# Reading mutations in a minibinder interface

The target is a DUF3293 domain-containing protein from a Planctomycetaceae bacterium.

Target sequence: MSRRFARPEPSTRPGDSERLEFRRVSDDRSEQLLEAYRATAYRADVGGTTVELRIGEPADDLSDRTGGQSGIAWAFISAANPGSEQLPQEVNLSRHQSLEAELAGRGFDVFSGWGVPDGDDWEPEVSLLVLGIERDDAVAIGRRFDQVAIVCGRTGGVAELVRCLAEAD

Starting minibinder sequence: MSEEEKIDEIYEEFQKIYKELMRYIKSGDSGFSKRERRRLENQLYSLRWEAQKAYLAMKQAREQQ

Computed backbone of the complex, before any changes:
């Protein structure tokens, strides 16, 4: 069992001031980012119906797509704005097309979607809802596209925020 | 007016129409339910996205001439 949590390195190592400064900034940005994800509606067009997912809420609208079947894994993934830095739309278009191609190549059911932040300060973020994808596979794809986090769940369950990129150590 | 200027002008008119439609959907005068508003907003997001793709493709094709 690691004694990682009794890490004397952070408080006694050379460069503690730099590490503390980096850790403090990273903690603040991570918390702000997580709140931004929670303040977002994740919408997708599934079979002529617009479903809406929110972190911490049931994903009941997807049950119709699976004939009422529970337990079907899903993920809401964006390739846009890697690392949560806004990029030009033509770059995000190219990234979105790459994500579509990868998912199609793996045979998943994929639906067009949008991450819609609460308020009017940010533009909707182009995204995809993916059915039948297990969490570990979804996280691997999110990591390949440099996404800080994605939204995952199972039909009949609760939508969850799942990190793809490791927090800065 | 050059063909490139025509393309830009048409795209600007599209963006004006998009903004007016979005403003109407979000206004209290629309009378749409919350569920209907979500659906209409998503359709408009997708429409603008497709229009942007077409606009960028036309600009790129002209640069190759």
């Amino acid at each position: 069992m690691s004694r990682r949590f009794a890490r004397p390195e952070p408080s006694t190592r050379p460069g503690d001031s730099e590490r503390l400064e980096f850790r403090r900034v990273s903690d603040d940005r991570s918390e702000q980012l997580l709140e931004a994800y929670r303040a977002t509606a994740y919408r997708a067009d599934v079979g002529g119906t617009t479903v809406e997912l929110r972190i911490g809420e049931p994903a009941d609208d997807l049950s119709d797509r699976t004939g009422g079947q529970s337990g079907i894994a899903w993920a809401f993934i964006s390739a846009a704005n890697p690392g949560s830095e806004q990029l030009p739309q033509e770059v995000n278009l190219s990234r979105h097309q790459s994500l579509e191609a990868e998912l199609a190549g793996r045979g998943f059911d994929v639906f067009s979607g949008w991450g819609v932040p609460d308020g009017d300060d940010w533009e909707p973020e182009v995204s995809l809802l993916v059915l039948g994808i297990e969490r570990d596979d979804a996280v691997a794809i999110g990591r390949r596209f440099d996404q800080v986090a994605i939204v995952c769940g199972r039909t009949g369950g609760v939508a969850e925020l799942v990190r793809c990129l490791a927090e800065a150590d | 007016m050059s063909e490139e200027e025509k393309i830009d002008e048409i795209y600007e008119e599209f963006q004006k129409i998009y903004k007016e439609l979005m403003r109407y959907i979000k206004s209290g005068d629309s009378g749409f339910s919350k569920r209907e508003r979500r659906r209409l907003e998503n359709q408009l997001y997708s429409l603008r996205w497709e229009a942007q793709k077409a606009y960028l493709a036309m600009k790129q094709a002209r640069e190759q001439q």

All structures and changes in binding described here are computed predictions, not measurements.

## 1. Positions 52, 53 and 56

On the binder's second helix, Gln52 grazes target Gln89, Lys53 rests on target Leu93, and Leu56 on target Glu90. What happens with tyrosine in place of both Gln52 and Lys53, and asparagine in place of Leu56?

Predicted binding is much weaker, so the starting sequence remains the working design, the one each new variant is built on and compared with. No reliable bound structure emerges. The rings may crowd the target's helix, and asparagine gives up nonpolar surface, but the effects cannot be separated.

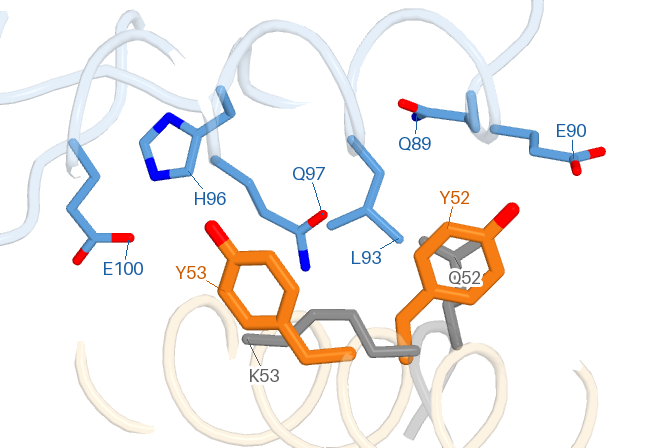
Tyrosines at binder positions 52 and 53 near target Gln89, Leu93 and Gln97, with old side chains gray, new ones orange and target residues blue. Throughout, dashed lines are the polar contacts of just the one model drawn; some don't hold up in repeat predictions, and the text doesn't count them.

## 2. Position 45

Binder Tyr45, midway along the second helix, lies against target Trp114, Val116 and Pro124. How does isoleucine in place of Tyr45 fare?

It is predicted to destabilize the complex greatly and is dropped. The model cannot place this binder with certainty. Perhaps, with these neighbors, the interface depends on the ring's broad coverage of that nonpolar patch.

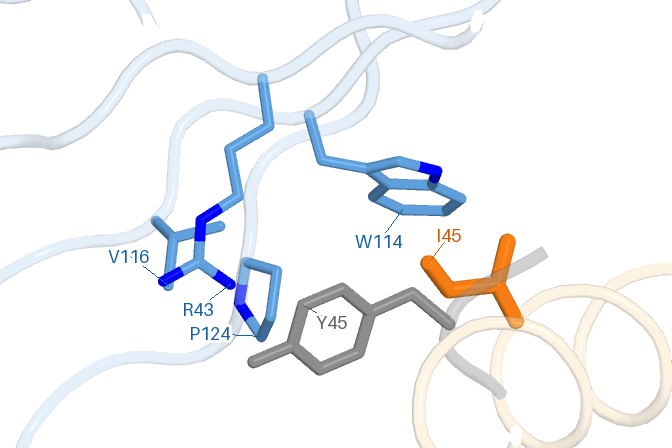
Isoleucine at binder position 45, overlaid on the working design's pose near target Trp114, Val116 and Pro124.

## 3. Positions 38, 41 and 52

Binder Arg38 lies along target Arg43 and Glu52, forming a salt bridge with the latter. Binder Glu41 pairs with target Arg43, and binder Gln52 brushes target Gln89. What follows from aspartate in place of Arg38, arginine in place of Glu41 and serine in place of Gln52?

Predicted binding is far weaker, and the working design stands. There is no dependable structure to inspect, but both charge reversals would turn attraction into repulsion, a plausible cause.

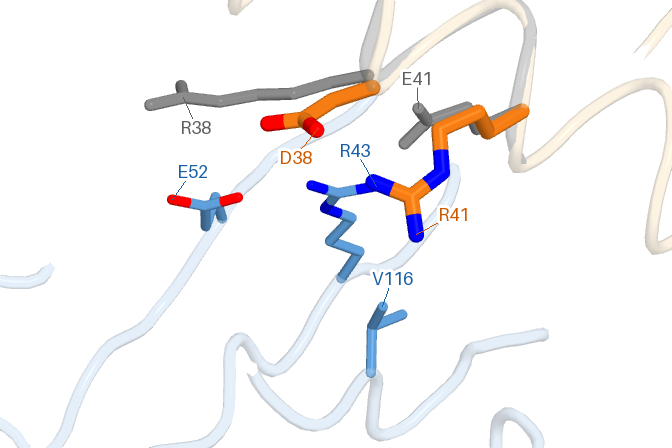
Binder Asp38 and Arg41, overlaid on the working design's pose near target Arg43 and Glu52.

## 4. Position 39

Binder Arg39, early in the second helix, hydrogen-bonds to the backbone of target Gly48. What does glutamine in place of Arg39 do?

The mutation is predicted to stabilize the complex and joins the working design. Gln39 bonds to the backbone of both target Gly48 and Thr50, and binder Arg38 gains a backbone bond to Thr50 too. An amide can donate and accept hydrogen bonds, which may suit this exposed backbone.

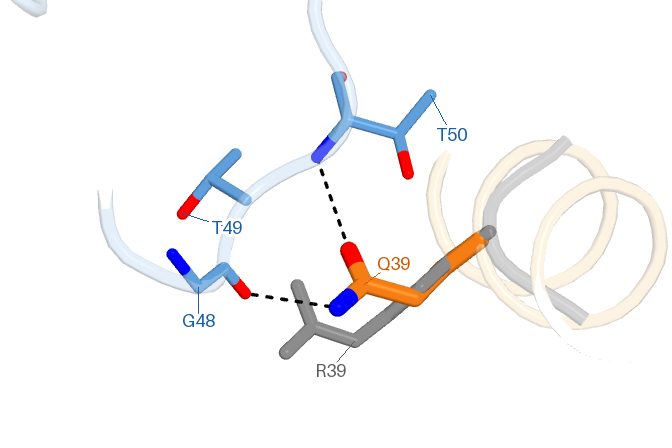
Glutamine at binder position 39 beside target Gly48, Thr49 and Thr50.

## 5. Positions 45, 52 and 53

Binder Tyr45 covers the target's Trp114 patch, binder Gln52 now hydrogen-bonds to target Gln89, and binder Lys53 leans on target Leu93. What is the effect of glutamine in place of Tyr45, leucine in place of Gln52 and asparagine in place of Lys53?

Predicted binding is much weaker, and the variant is set aside. Gln45 still meets target Trp114 and Pro124 but not Val116. Leu52 touches target Gln89 without the hydrogen bond, Asn53 stays on target Leu93, and binder Asn42 loses contact with target Arg43. Putting polar amides against nonpolar surfaces may be the cost, though no mutation is isolated.

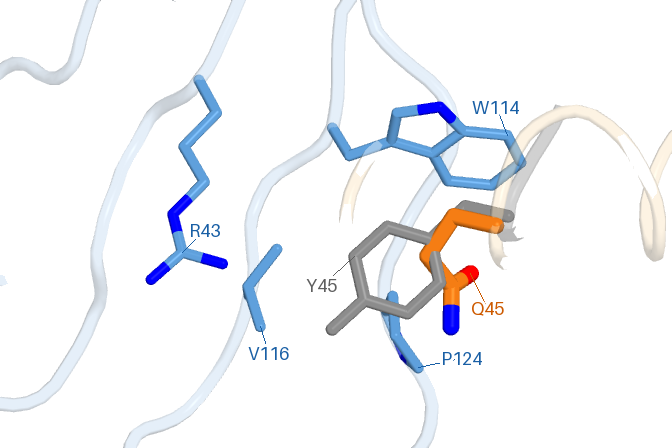
Glutamine at binder position 45 near target Trp114, Val116 and Pro124.

## 6. Positions 45, 48 and 49

Beside binder Tyr45 and its nonpolar patch, binder Arg48 forms a salt bridge with target Glu123, and binder Trp49 nestles among target Leu93, His96, Trp114 and Val126. What comes of isoleucine in place of Tyr45, lysine in place of Arg48 and leucine in place of Trp49?

The trio is predicted to destabilize the complex severely and is not kept. Its binding geometry is uncertain. Lysine preserves the charge, but removing both rings may leave the center of the interface underfilled.

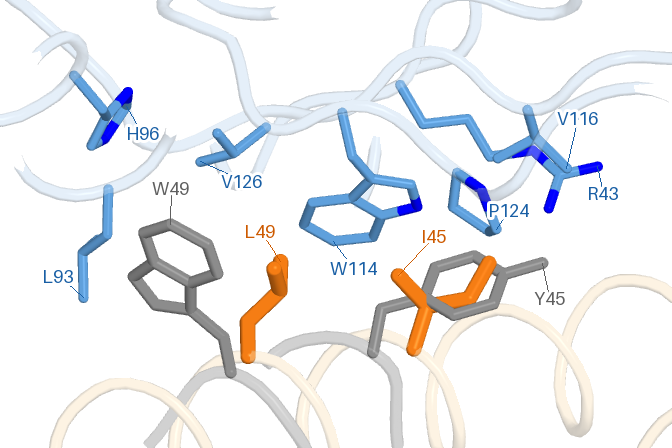
Binder Ile45 and Leu49 near target Leu93, Trp114, Pro124 and Val126.

## 7. Positions 41, 45 and 46

Binder Glu41 pairs with target Arg43, binder Tyr45 sits on the Trp114 patch, and binder Ser46 only skims target Asp45 and Trp114. How does the complex respond to threonine in place of Glu41, asparagine in place of Tyr45 and tryptophan in place of Ser46?

Predicted binding is far weaker, leaving the working design unchanged. The model finds no convincing arrangement. A lost salt bridge, a small polar group on a nonpolar patch and added bulk could each contribute.

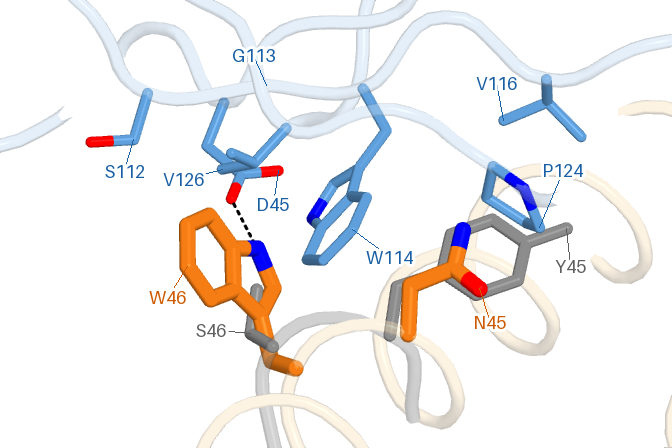
Binder Asn45 and Trp46 near target Asp45, Trp114 and Val116.

## 8. Positions 46, 49 and 52

Binder Ser46 is just within reach of target Asp45 and Trp114, binder Trp49 fills the space by target Leu93 and Val126, and binder Gln52 bonds to target Gln89. What about arginine in place of Ser46, histidine in place of Trp49 and leucine in place of Gln52?

Predicted binding is stronger, and all three mutations are carried forward. Arg46 forms a salt bridge with target Asp45, hydrogen-bonds to target Ser112 and lies against target Trp114, which binder Asn42 now touches too. His49 contacts the tryptophan's former partners only lightly, Leu52 rests on target Gln89, and binder Arg38 loses its backbone bond to target Thr50. Arginine's reach and charge may outweigh the losses, but the credit belongs to the set.

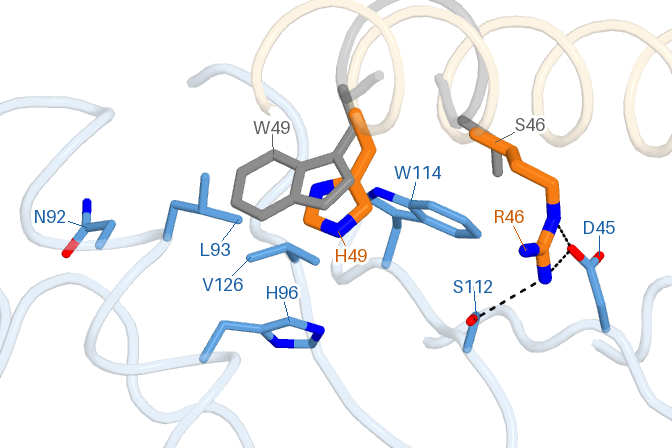
Binder Arg46 and His49 near target Asp45, Ser112, Trp114 and Val126.

## 9. Position 48

Binder Arg48 pairs with Glu123 in a target loop. What changes with phenylalanine in place of Arg48?

Predicted binding is weaker, so arginine stays. The binder shifts, and Phe48 settles against target Gln89 and Pro124. On the first helix, binder Tyr11 and Gln15 gain hydrogen bonds to target Gln89, and binder Met22 meets target Trp122. These gains apparently fail to repay the lost salt bridge and the loss of binder Gln39's backbone bonds.

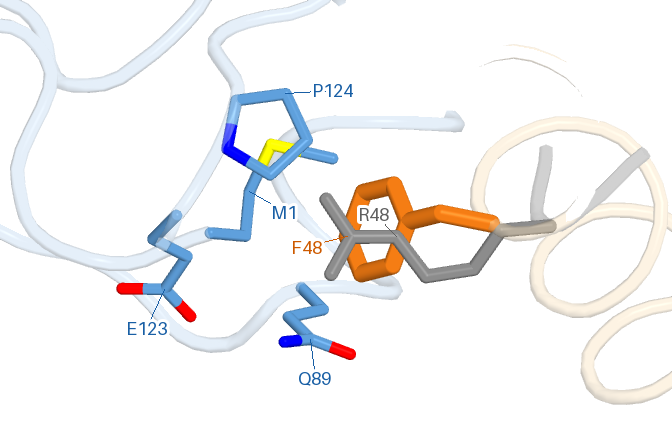
Phenylalanine at binder position 48 near target Gln89, Glu123 and Pro124.

## 10. Position 58

Binder Met58, late in the second helix, makes no lasting contact with the target. Does leucine in place of Met58 matter?

Predicted binding is essentially unchanged, and the working design keeps methionine. Leucine also stays clear of the target, which probably explains the indifference.

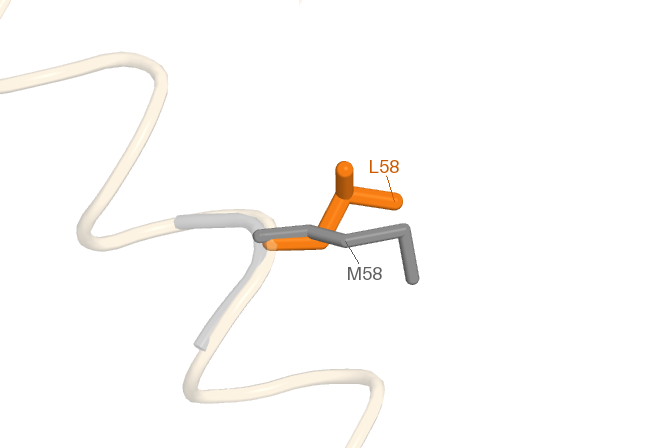
Leucine at binder position 58, with no target residue close enough to draw.

## 11. Position 45

Binder Tyr45 still lies on target Trp114, Val116 and Pro124. What does isoleucine in place of Tyr45 do in the current working design?

Here it is predicted to stabilize the complex, and it is adopted. Ile45 holds target Trp114 and Pro124 but releases Val116. Binder Asn42 gains hydrogen bonds to target Arg43 and Trp114, and binder Tyr11 bonds to target Gln89. Binder Arg38 loses some packing and a salt bridge to target Asp61.

This same mutation was heavily penalized in variant 2. Binder positions 39, 46, 49 and 52 have changed since, and Arg46's hold on target Trp114 may now make the ring dispensable.

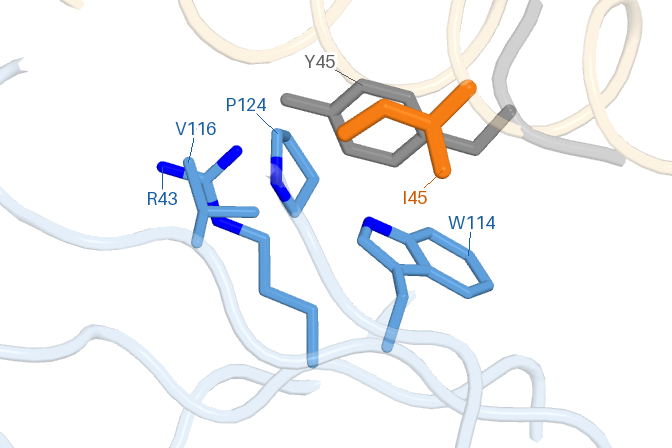
Isoleucine at binder position 45 near target Arg43, Trp114 and Pro124.

## 12. Positions 38, 52 and 53

Binder Arg38 pairs with target Glu52, binder Leu52 touches target Gln89 and Leu93, and binder Lys53 also meets Leu93. What results from glutamate in place of Arg38, tryptophan in place of Leu52 and leucine in place of Lys53?

The variant is predicted to destabilize the complex sharply and is discarded. Glu38 sits near the like charge of target Glu52. Trp52 keeps only target Leu93, and Leu53 just grazes target Gln97. Binder Tyr11, His49 and Leu56 lose contacts as well. Repulsion and a poorer fit along the target's helix probably both contribute.

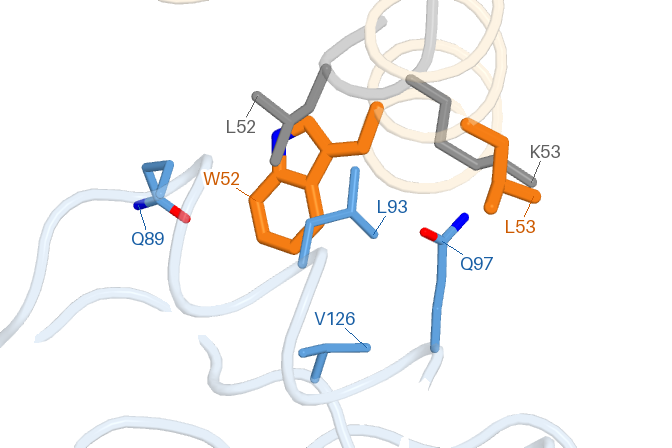
Binder Trp52 and Leu53 near target Gln89, Leu93 and Gln97.

## 13. Positions 11, 42 and 48

Binder Tyr11 hydrogen-bonds to target Gln89, and binder Asn42 to target Arg43 and Trp114. Binder Arg48 holds target Glu123 and the backbone of Pro124. What happens with threonine in place of Tyr11, glutamine in place of Asn42 and isoleucine in place of Arg48?

Predicted binding is much weaker, and none is retained. No trustworthy complex is modelled. Threonine may fall short, glutamine may overshoot, and isoleucine cannot form a salt bridge, though their shares are unknown.

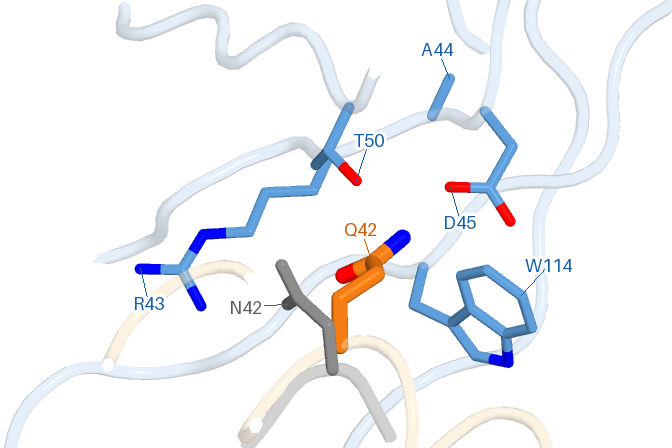
Glutamine at binder position 42 near target Arg43, Thr50 and Trp114.

## 14. Positions 10, 26 and 56

On the binder's first helix, Ile10 has no stable target partner and Lys26 pairs with target Asp120. Binder Leu56 lies on target Glu90 and Leu93. How do alanine in place of Ile10, arginine in place of Lys26 and valine in place of Leu56 fare?

Together they are predicted to stabilize the complex, and they enter the working design. Arg26 keeps the salt bridge and adds hydrogen bonds to the backbone of target Pro117, Asp118 and Gly119. Val56 keeps leucine's partners, Ala10 stays off the target, and binder Tyr55 now meets target Glu90. Arginine's broad hydrogen-bonding tip plausibly suits the loop, although it is not tested alone.

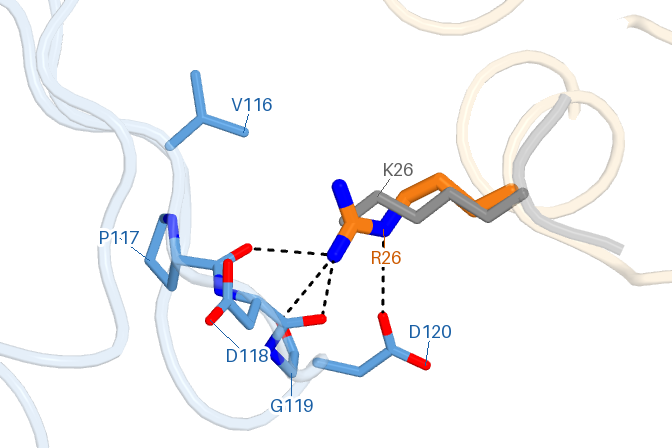
Arginine at binder position 26 beside target Pro117, Asp118, Gly119 and Asp120.

## 15. Positions 38, 55 and 63

Binder Arg38 touches target Arg43 and pairs with target Glu52, binder Tyr55 rests on target Glu90, and binder Glu63 has no regular partner. What follows from lysine in place of both Arg38 and Tyr55, and arginine in place of Glu63?

Predicted binding stays about level, and the working design is retained. Lys38 preserves arginine's contacts, and Arg63 remains unengaged. Binder Lys55 and Lys59 form salt bridges with target Glu90, but binder Asp8 now lies near that same negative charge, perhaps offsetting them.

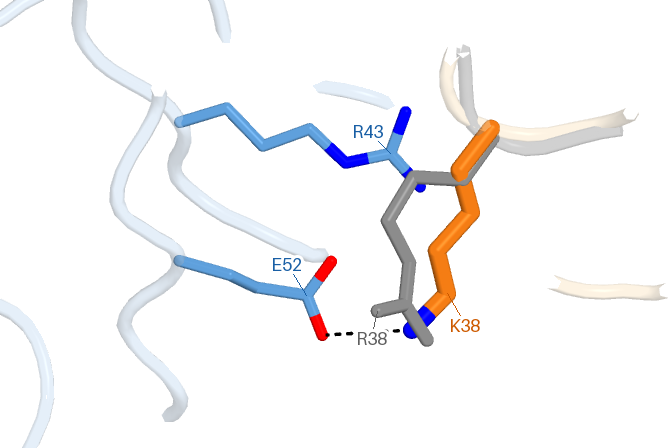
Lysine at binder position 38 near target Arg43 and Glu52.

## 16. Positions 41, 42 and 53

Binder Glu41 and Asn42 both engage target Arg43, Asn42 also bonds to target Trp114, and binder Lys53 lies on target Leu93. What is the effect of threonine in place of Glu41, glutamine in place of Asn42 and proline in place of Lys53?

Predicted binding is far weaker, and the variant is rejected. Its placement on the target is unresolved. Proline tends to disrupt helices, and the other mutations could loosen the hold on target Arg43.

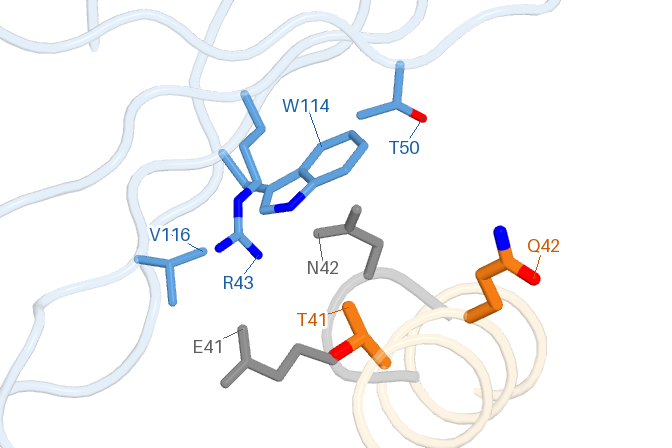
Binder Thr41 and Gln42, overlaid on the working design's pose near target Arg43 and Trp114.

## The resulting design

The best design is variant 14, which accumulates Ala10, Arg26, Gln39, Ile45, Arg46, His49, Leu52 and Val56. Its interface is modelled with confidence, and its predicted binding is much stronger than that of the start.

Final sequence: MSEEEKIDEAYEEFQKIYKELMRYIRSGDSGFSKRERRQLENQLIRLRHEALKAYVAMKQAREQQ

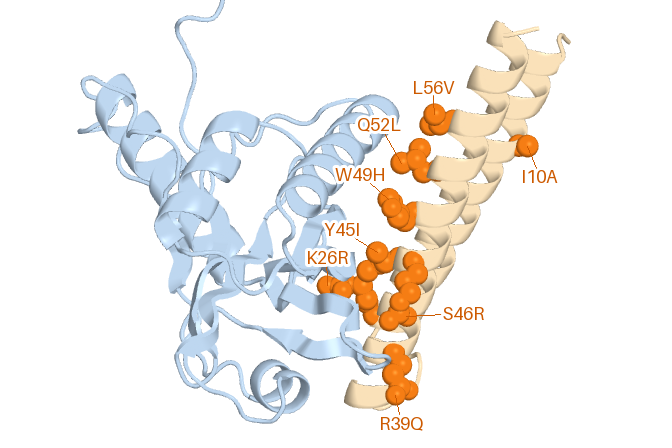
The whole final complex, with the target pale blue, the binder pale orange and side chains that differ from the start as orange spheres.

## What this target wants

At the center, the predictions favor nonpolar cover for target Trp114 and Pro124 from binder position 45. Isoleucine is preferred there only with the later neighbors, including Arg46, which touches target Trp114 and pairs with target Asp45. Binder Asn42 adds hydrogen bonds to target Arg43 and Trp114, while binder His49 rests on target Val126.

Around this center, they favor complementary charges: a positive residue at binder position 38 for target Glu52, glutamate at 41 for target Arg43, and arginines at 48 and 26 for target Glu123 and the Asp120 loop. Glutamine at binder position 39 helps when introduced, though its backbone bonds are not among the final contacts.

Along the target's helix, the favored design lays binder Leu52, Lys53, Tyr55 and Val56 across target Gln89, Glu90 and Leu93, while binder Tyr11 and Gln15 hydrogen-bond to Gln89.

The predictions disfavor phenylalanine at binder position 48. On the less direct evidence of combined mutations, they also disfavor reversed charges at 38 and 41, glutamine at 42, amides at 45, large rings at 52 and replacements for Lys53, including a helix-breaking proline.